Engineer: The target is a bacterial transcriptional regulator, possibly a single domain of it: MKISDINVNYEFGKRIRYLRKKENISIEELSFRSNINRNYLGDLERGKRNPTLIVIEKIAIGLNITLEELFAGIGIK

The starting binder is a 119-residue nanobody: EVQLLESGGGLVQPGGSLRLSCAASGRITNVLLMAWFRQAPGKERELVSEIDDDGSTNYADSVKGRFTISRDNSKNTLYLQMNSLKPEDTAVYYCNAFISRGSSAVDYWGQGTLVTVSS

Predicted complex (target, then binder):
């Protein structure tokens, strides 16, 4: 199995799901906090969107974390 | 700590059906989602379907309406019912579990089961 074959957008979406669920934040609440459309955010968490840097920053703000923390553990190690 | 064992793969004719199973054992707590991936020769591994811890499901467009993911919590087993199989479904199918370990989350992978769709 090659971890490097996994789509980075899917890995990013899983990171968001983990962080959101760890804080017991619903997808609706994160959508409100980040000012991102609920359906878009859902698609993003499932790896179906390729978000812009601005959208990524909105998510970090909504989760009250830095961009560094948002991306922790993403990528080939 | 967590082991995933896929079964149910095999050779089937186009239009046929198969049901894949993934038995999870070990320390199976705080599972955020489980998923099926597949990889055809020379291609990247792709998401086929996932089921979140709240029961919501997601499917790749190429399998919608033909494949059904389900989970039996009493047996710690993930299933993939594959109907109306096509030659392009030929791949090694992998079970995946994404599990929270507090300050981090970890992916666990099975060894894969081969599905061949050929006349």
């Amino acid at each position: 199995m090659k971890i490097s074959d996994i789509n980075v957008n899917y890995e990013f979406g899983k990171r968001i799901r983990y962080l959101r669920k760890k804080e017991n934040i619903s997808i609706e609440e994160l959508s409100f906090r980040s000012n991102i459309n609920r359906n878009y955010l859902g698609d993003l968490e499932r790896g179906k969107r390729n978000p812009t840097l601005i959208v990524i920053e909105k998510i970090a703000i909504g989760l009250n974390i830095t961009l560094e923390e948002l991306f922790a553990g993403i990528g080939i190690k | 700590e967590v082991q995933l064992l896929e079964s149910g793969g095999g050779l089937v004719q186009p239009g046929g059906s198969l049901r894949l199973s993934c038995a999870a054992s070990g320390r199976i707590t705080n599972v955020l989602l489980m998923a099926w991936f597949r990889q055809a020769p020379g291609k990247e591994r792709e998401l086929v379907s996932e089921i979140d811890d709240d029961g919501s499901t997601n499917y790749a467009d190429s399998v919608k309406g033909r494949f059904t993911i389900s989970r039996d919590n009493s047996k710690n087993t993930l299933y993939l019912q594959m109907n109306s199989l096509k030659p392009e479904d030929t791949a090694v199918y992998y079970c995946n579990a994404f599990i929270s370990r507090g300050s981090s989350a970890v992916d666990y992978w099975g060894q894969g089961t081969l599905v061949t769709v050929s006349s």

Numbering is sequential along each chain, with no antibody scheme. What does the site look like?

Analyst: Every structure and outcome here is a computed prediction, untested by experiment. The target presents Tyr10, Glu11, Lys14, Arg17, Tyr18, Lys21 and Arg46 on helices, and Ile6 and Lys48 on loops. The binder's acidic CDR2 faces target Arg17 and Lys21, its CDR3 gathers around target Lys14 and Tyr18, and its framework covers target Ile6 and Tyr10.

Engineer: Would p.Phe98Tyr + p.Asp107Asn make this binder worse or better?

Analyst: Far worse, by prediction. In CDR3, Phe98 rests against target Lys14 and Tyr18, while Tyr98 keeps only Lys14. Binder Asn107 hydrogen-bonds to target Glu11 and Lys14, removing a like-charge pairing with the first but giving up a salt bridge to the second. The losses seem to outweigh that relief, and the starting design remains the current lead.

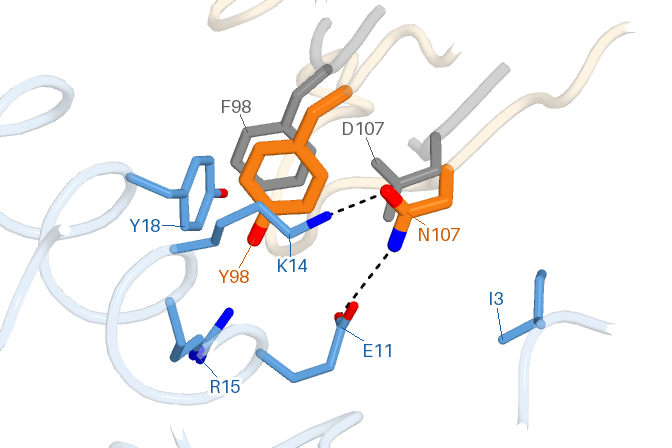
Binder p.Phe98Tyr + p.Asp107Asn near target Glu11, Lys14 and Tyr18, with old side chains gray, new ones orange and target residues blue. Here and below, any dashes link polar atoms that lie close in one sampled model; the text follows the consensus of the predictions, so the two can differ.

Engineer: Does p.Glu50Met + p.Asn96Glu turn it into a better or a worse binder?

Analyst: A better binder, as modelled, and it becomes the current lead. In CDR2, Glu50 hydrogen-bonds to target Tyr10 and pairs with target Arg17; Met50 instead lies against target Tyr10 and Arg46. In CDR3, Asn96 only grazes target Lys14, whereas Glu96 forms a salt bridge with it and both touches and hydrogen-bonds to Tyr10. Nearby, binder Asp52 trades a bridge to target Lys21 for one to Arg46. The new packing, the new charge pairs or both could explain the gain.

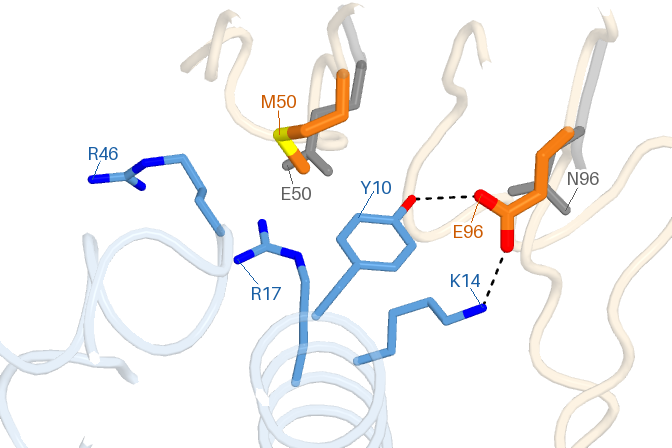
Binder p.Glu50Met + p.Asn96Glu with target Tyr10, Lys14, Arg17 and Arg46.

Engineer: If we make p.Met50Glu + p.Asn58Tyr, do we lose affinity?

Analyst: Yes, predicted affinity falls sharply. The restored Glu50 bridges to target Arg17 and Arg46 but lacks methionine's packing against target Tyr10. Also in CDR2, Asn58 hydrogen-bonds to the Arg46 backbone and touches target Lys48, while Tyr58 finds no stable partner. The pose shifts, and the added salt bridges apparently cannot cover the losses.

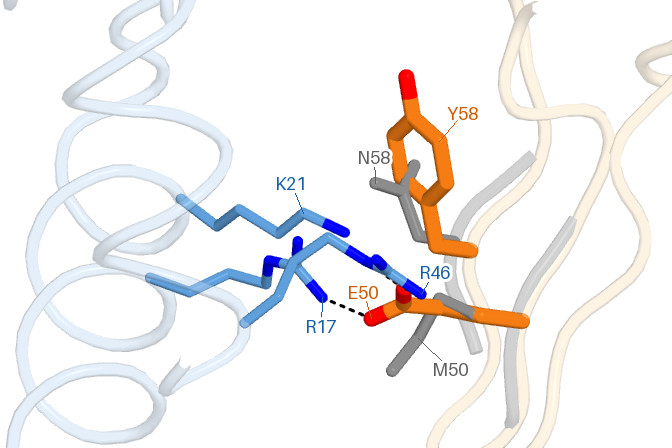
Binder p.Met50Glu + p.Asn58Tyr near target Arg17, Lys21 and Arg46, with the old binder laid onto the new pose.

Engineer: Is the p.Leu33Ala + p.Asp53Arg mutant a stronger binder?

Analyst: No, it is predicted to be much weaker. Leu33 in CDR1 leans on target Lys14, and Asp53 in CDR2 pairs with target Arg17 and Lys21. The mutant cannot be placed reliably, so its contacts are unknown. Plausibly, alanine is too short to pack and arginine repels the basic patch.

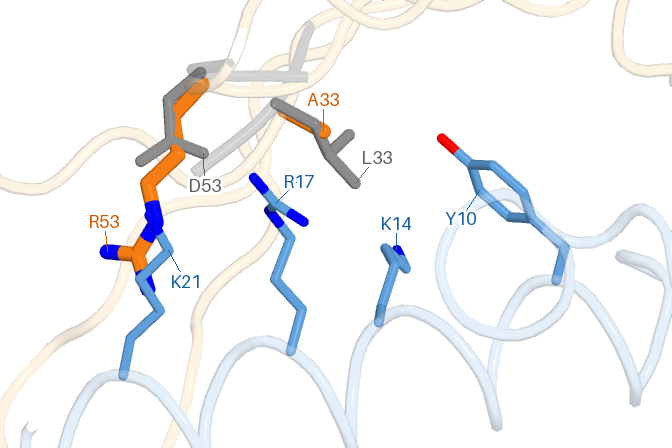
Binder p.Leu33Ala + p.Asp53Arg laid onto the earlier pose, near target Lys14, Arg17 and Lys21.

Engineer: Give a verdict on p.Asp52Leu + p.Asp53Ser: tighter, looser or the same?

Analyst: Much looser, in the prediction. These CDR2 aspartates together form salt bridges with target Arg17, Arg46 and Lys21. No dependable pose emerges with the neutral replacements, which suggests that removing the acids is costly even without adding positive charge.

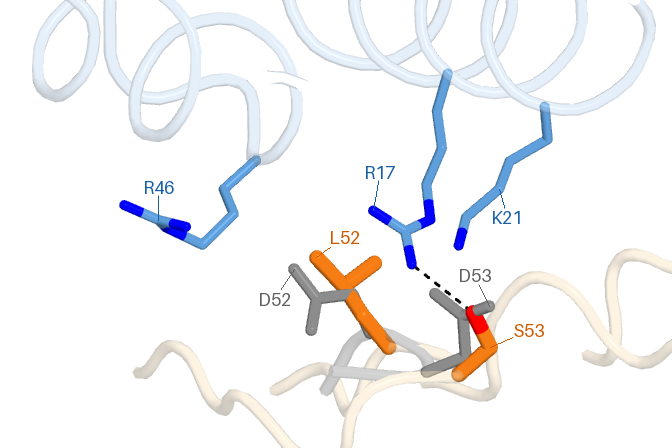
Binder p.Asp52Leu + p.Asp53Ser with target Arg17, Lys21 and Arg46.

Engineer: Label p.Leu33Tyr + p.Asp52Glu as gain, loss or neutral.

Analyst: A large predicted loss. The binder sits differently, with Tyr33 against target Arg46, whereas Leu33 meets target Lys14. Binder Glu52 keeps the bridge to target Arg17 and hydrogen-bonds to target Tyr10, but loses the bridge to Arg46. Charge is conserved, so the larger side chains may simply not fit the earlier arrangement.

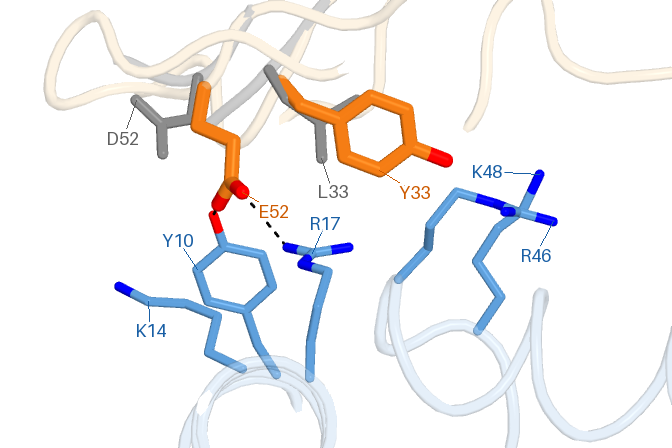
Binder p.Leu33Tyr + p.Asp52Glu near target Tyr10, Lys14, Arg17 and Arg46, with the old binder laid onto the new pose.

Engineer: Hypothetically, would p.Glu96Ala + p.Ser104Arg make binding worse or better?

Analyst: Far worse, as computed. Alanine cannot reproduce binder Glu96's bonds to target Tyr10 and Lys14. Ser104 in CDR3 bonds to target Tyr18 through its backbone, which arginine could in principle also do, although it brings positive charge toward a basic site. With no trustworthy pose, either substitution could be responsible.

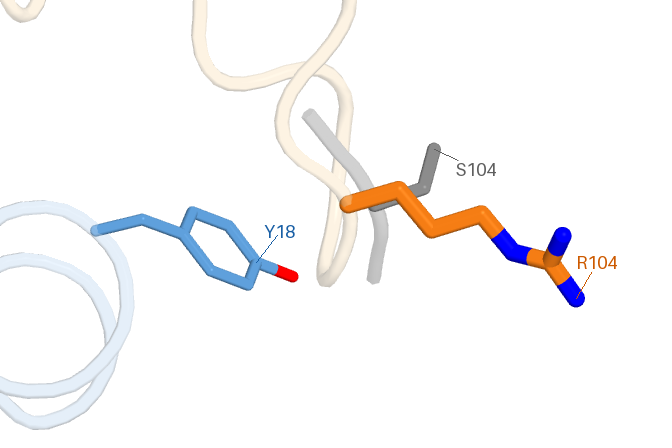
Binder p.Ser104Arg laid onto the earlier pose, beside target Tyr18.

Engineer: Assess p.Ser104Leu + p.Asp107Lys: a better or a worse binder?

Analyst: A much worse binder is predicted. Its placement is uncertain, so the fate of the backbone bond from binder position 104 to target Tyr18 is unknown. Binder Lys107 might suit target Glu11, but it replaces a salt bridge to target Lys14 with likely repulsion.

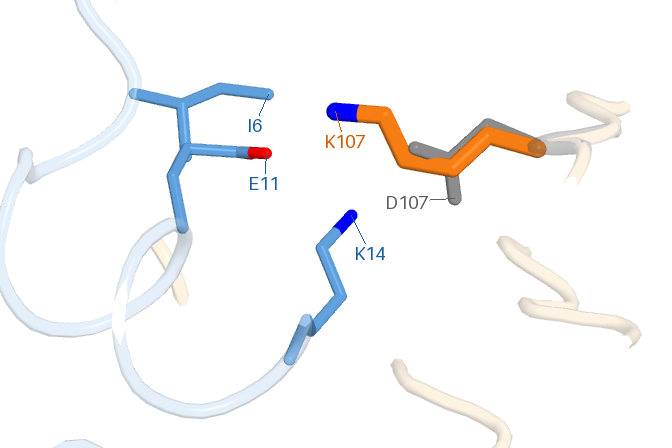
Binder p.Asp107Lys laid onto the earlier pose, near target Ile6, Glu11 and Lys14.

Engineer: Do we lose affinity with p.Phe98Leu + p.Ser104Asp?

Analyst: Yes, expected affinity drops steeply, and no convincing complex forms. Leucine lacks the broad ring that binder Phe98 sets against target Lys14 and Tyr18, and binder Asp104 might disturb the loop that bonds to Tyr18. Extra negative charge is evidently no guarantee at this basic site.

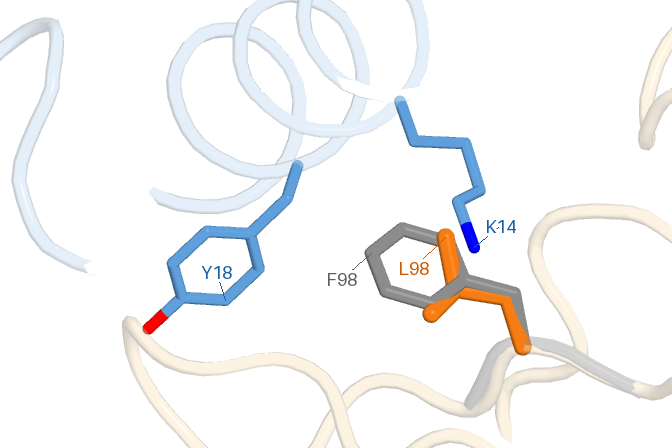
Binder p.Phe98Leu laid onto the earlier pose, beside target Lys14 and Tyr18.

Engineer: Does the p.Asn58Tyr + p.Ser104Trp mutant bind more strongly?

Analyst: No, it is modelled as weaker. Binder Trp104 keeps the backbone bond to target Tyr18. Binder Tyr58 rests against target Arg46 and Lys48 but lacks asparagine's hydrogen bond to the Arg46 backbone, and binder Asp52 switches a bridge from Arg46 to target Lys21. A poorer polar hold on Arg46 may contribute.

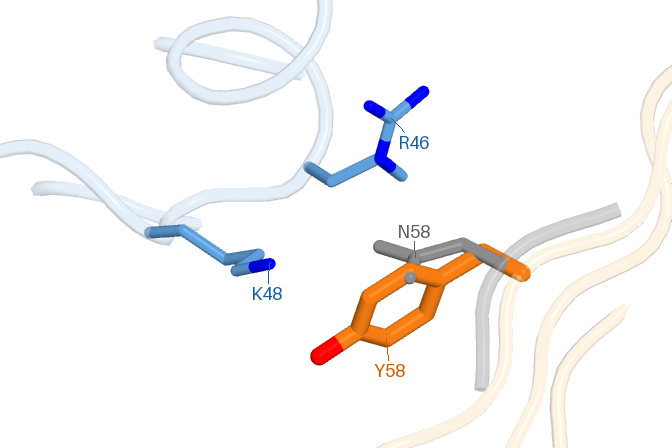
Binder p.Asn58Tyr near target Arg46 and Lys48, with the old binder laid onto the new pose.

Engineer: Tighter, looser or the same for p.Leu33Thr + p.Gly102Tyr?

Analyst: Far looser, by prediction. The pose changes: binder Thr33 meets target Arg17 and Lys21 in place of Lys14, hydrogen-bonding to the arginine. In CDR3, Gly102's backbone bond to target Tyr18 is gone, and Tyr102 merely brushes target Arg46. The loop may need glycine's flexibility, though losing the leucine could matter as much.

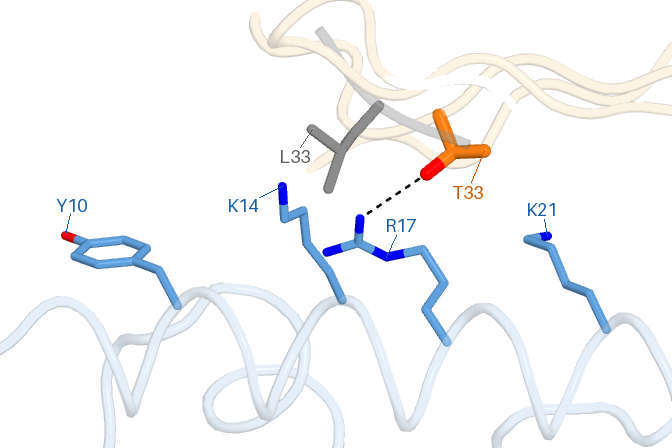
Binder p.Leu33Thr with target Tyr10, Lys14, Arg17 and Lys21.

Engineer: Is p.Phe98Arg + p.Ser104Tyr a gain, a loss or neutral?

Analyst: A large computed loss, with no reliable pose to inspect. Arginine would put a positive charge where binder Phe98 rests against target Lys14 and Tyr18, probably repelling the lysine. Whether binder Tyr104 keeps the backbone bond to Tyr18 is unknown.

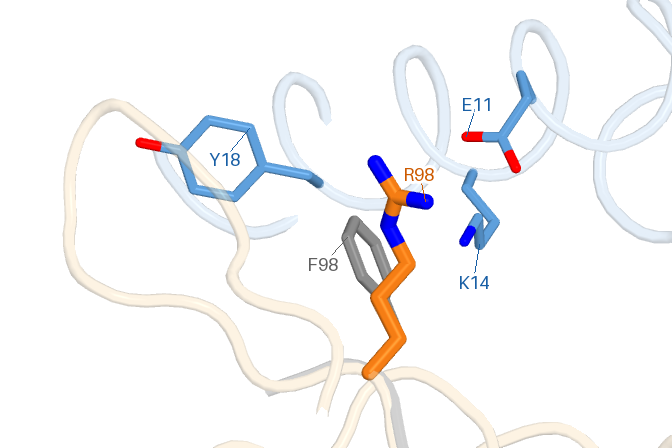
Binder p.Phe98Arg laid onto the earlier pose, near target Glu11, Lys14 and Tyr18.

Engineer: Would p.Ser56Glu + p.Ser104Val make binding worse or better?

Analyst: Better, by prediction, and both substitutions join Met50 and Glu96 in the current lead. Glu56 in CDR2 lies against target Arg46, as serine does, and binder Val104 keeps the backbone bond to target Tyr18. These unchanged contacts do not explain the improvement. Attraction to the basic patch or a steadier CDR3 is possible.

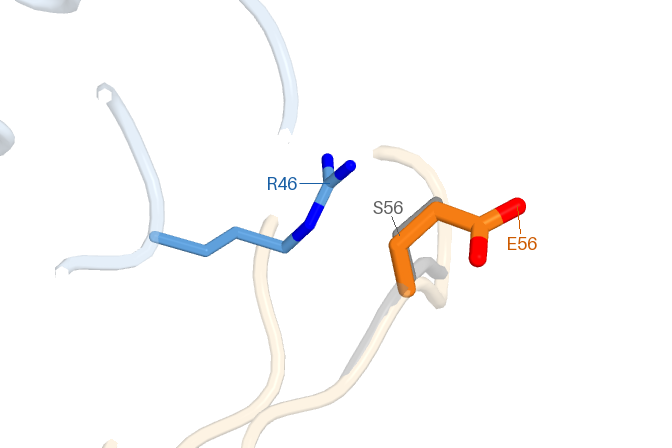
Binder p.Ser56Glu beside target Arg46.

Engineer: Does p.Leu32Ile + p.Asp52Glu give a better or a worse binder?

Analyst: A much worse one, as modelled. In CDR1, Leu32 touches target Arg17, Tyr18 and Lys21, while Ile32 misses the lysine. Binder Glu52 retains the bridges to target Arg17 and Arg46, and binder Glu56 gains one to Arg46. However, binder Asp54 loses its bridge to Arg17, and binder Thr57 its backbone bond to target Lys48. Altered branching or extra length seems enough to unsettle this surface.

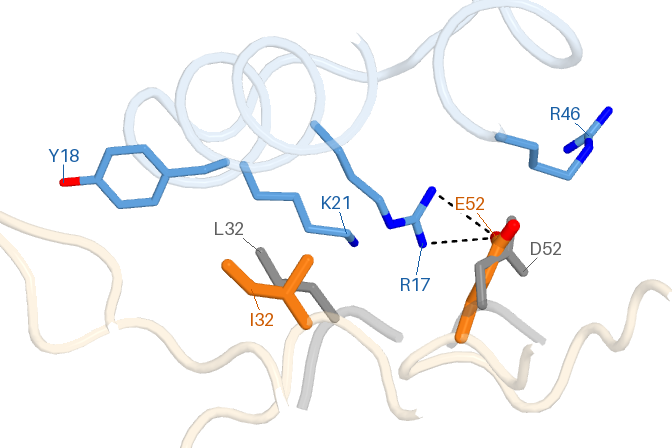
Binder p.Leu32Ile + p.Asp52Glu with target Arg17, Tyr18, Lys21 and Arg46.

Engineer: If we make p.Asp54Gln + p.Asn58Arg, do we lose affinity?

Analyst: Yes, predicted affinity falls a long way. In CDR2, Gln54 scarcely reaches target Arg17, with which Asp54 forms a salt bridge. Binder Arg58 still touches target Lys48, now as a like charge, but loses the bond to the target's Arg46 backbone. Binder Thr57 also loses its bond to Lys48, and framework Trp109 leaves target Ile6. Making CDR2 more positive probably suits this patch poorly.

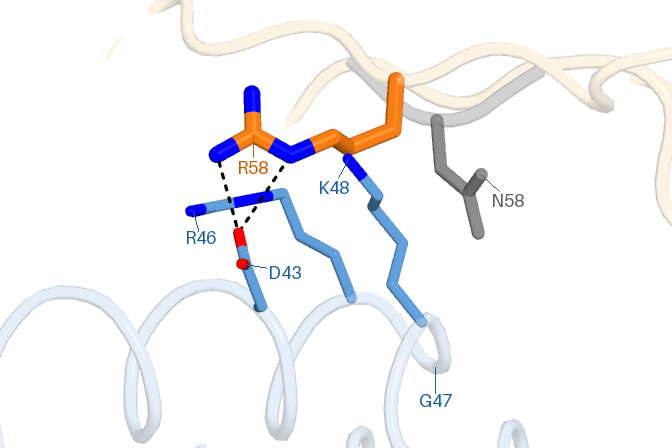
Binder p.Asn58Arg with target Asp43, Arg46, Gly47 and Lys48.

Engineer: Is the p.Asp52Leu + p.Asp53Arg mutant a stronger binder?

Analyst: No, it is expected to be far weaker, and its placement is unresolved. It removes acids that pair with target Arg17, Lys21 and Arg46, and adds an arginine that those residues likely repel.

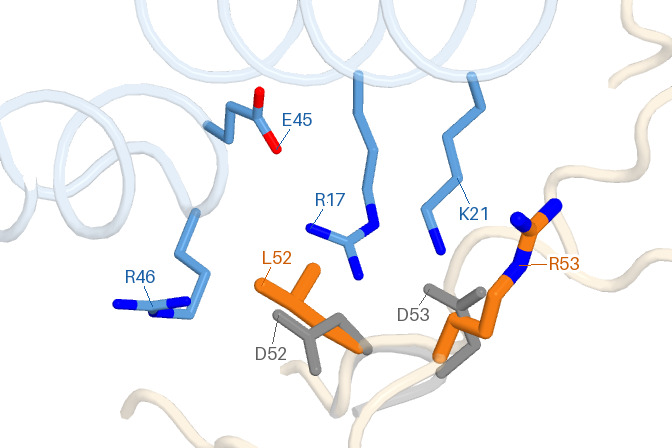
Binder p.Asp52Leu + p.Asp53Arg laid onto the earlier pose, near target Arg17, Lys21 and Arg46.

Engineer: Which design is best overall?

Analyst: The one carrying p.Glu50Met + p.Ser56Glu + p.Asn96Glu + p.Ser104Val, predicted to be far better than the start, with a confidently modelled interface: EVQLLESGGGLVQPGGSLRLSCAASGRITNVLLMAWFRQAPGKERELVSMIDDDGETNYADSVKGRFTISRDNSKNTLYLQMNSLKPEDTAVYYCEAFISRGSVAVDYWGQGTLVTVSS

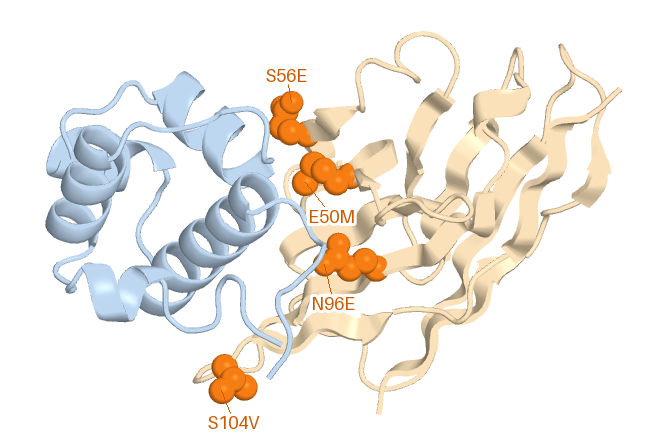
The whole final complex, with the target pale blue, the binder pale orange and side chains that differ from the start as orange spheres.

Engineer: What does this target want from a binder?

Analyst: The predictions favor well-placed acids: binder Asp52, Asp53 and Asp54 against the patch of target Arg17, Lys21 and Arg46, with binder Glu56 nearby, and binder Glu96 and Asp107 against target Lys14. They also favor nonpolar packing, with binder Met50 on target Tyr10 and Arg46, binder Phe98 on target Lys14 and Tyr18, leucines at binder positions 32 and 33, and the framework over target Ile6 and Tyr10. Hydrogen bonds complete the interface, from binder Asn58 to the target's Arg46 backbone and from the backbone of binder positions 102 to 104 to target Tyr18.

They argue against adding positive charge to CDR2 or CDR3, removing those acids, lengthening Asp52, replacing Phe98, or putting bulky side chains at binder positions 33, 58 and 102. Because every mutant carries two substitutions, each preference at a single position remains an inference.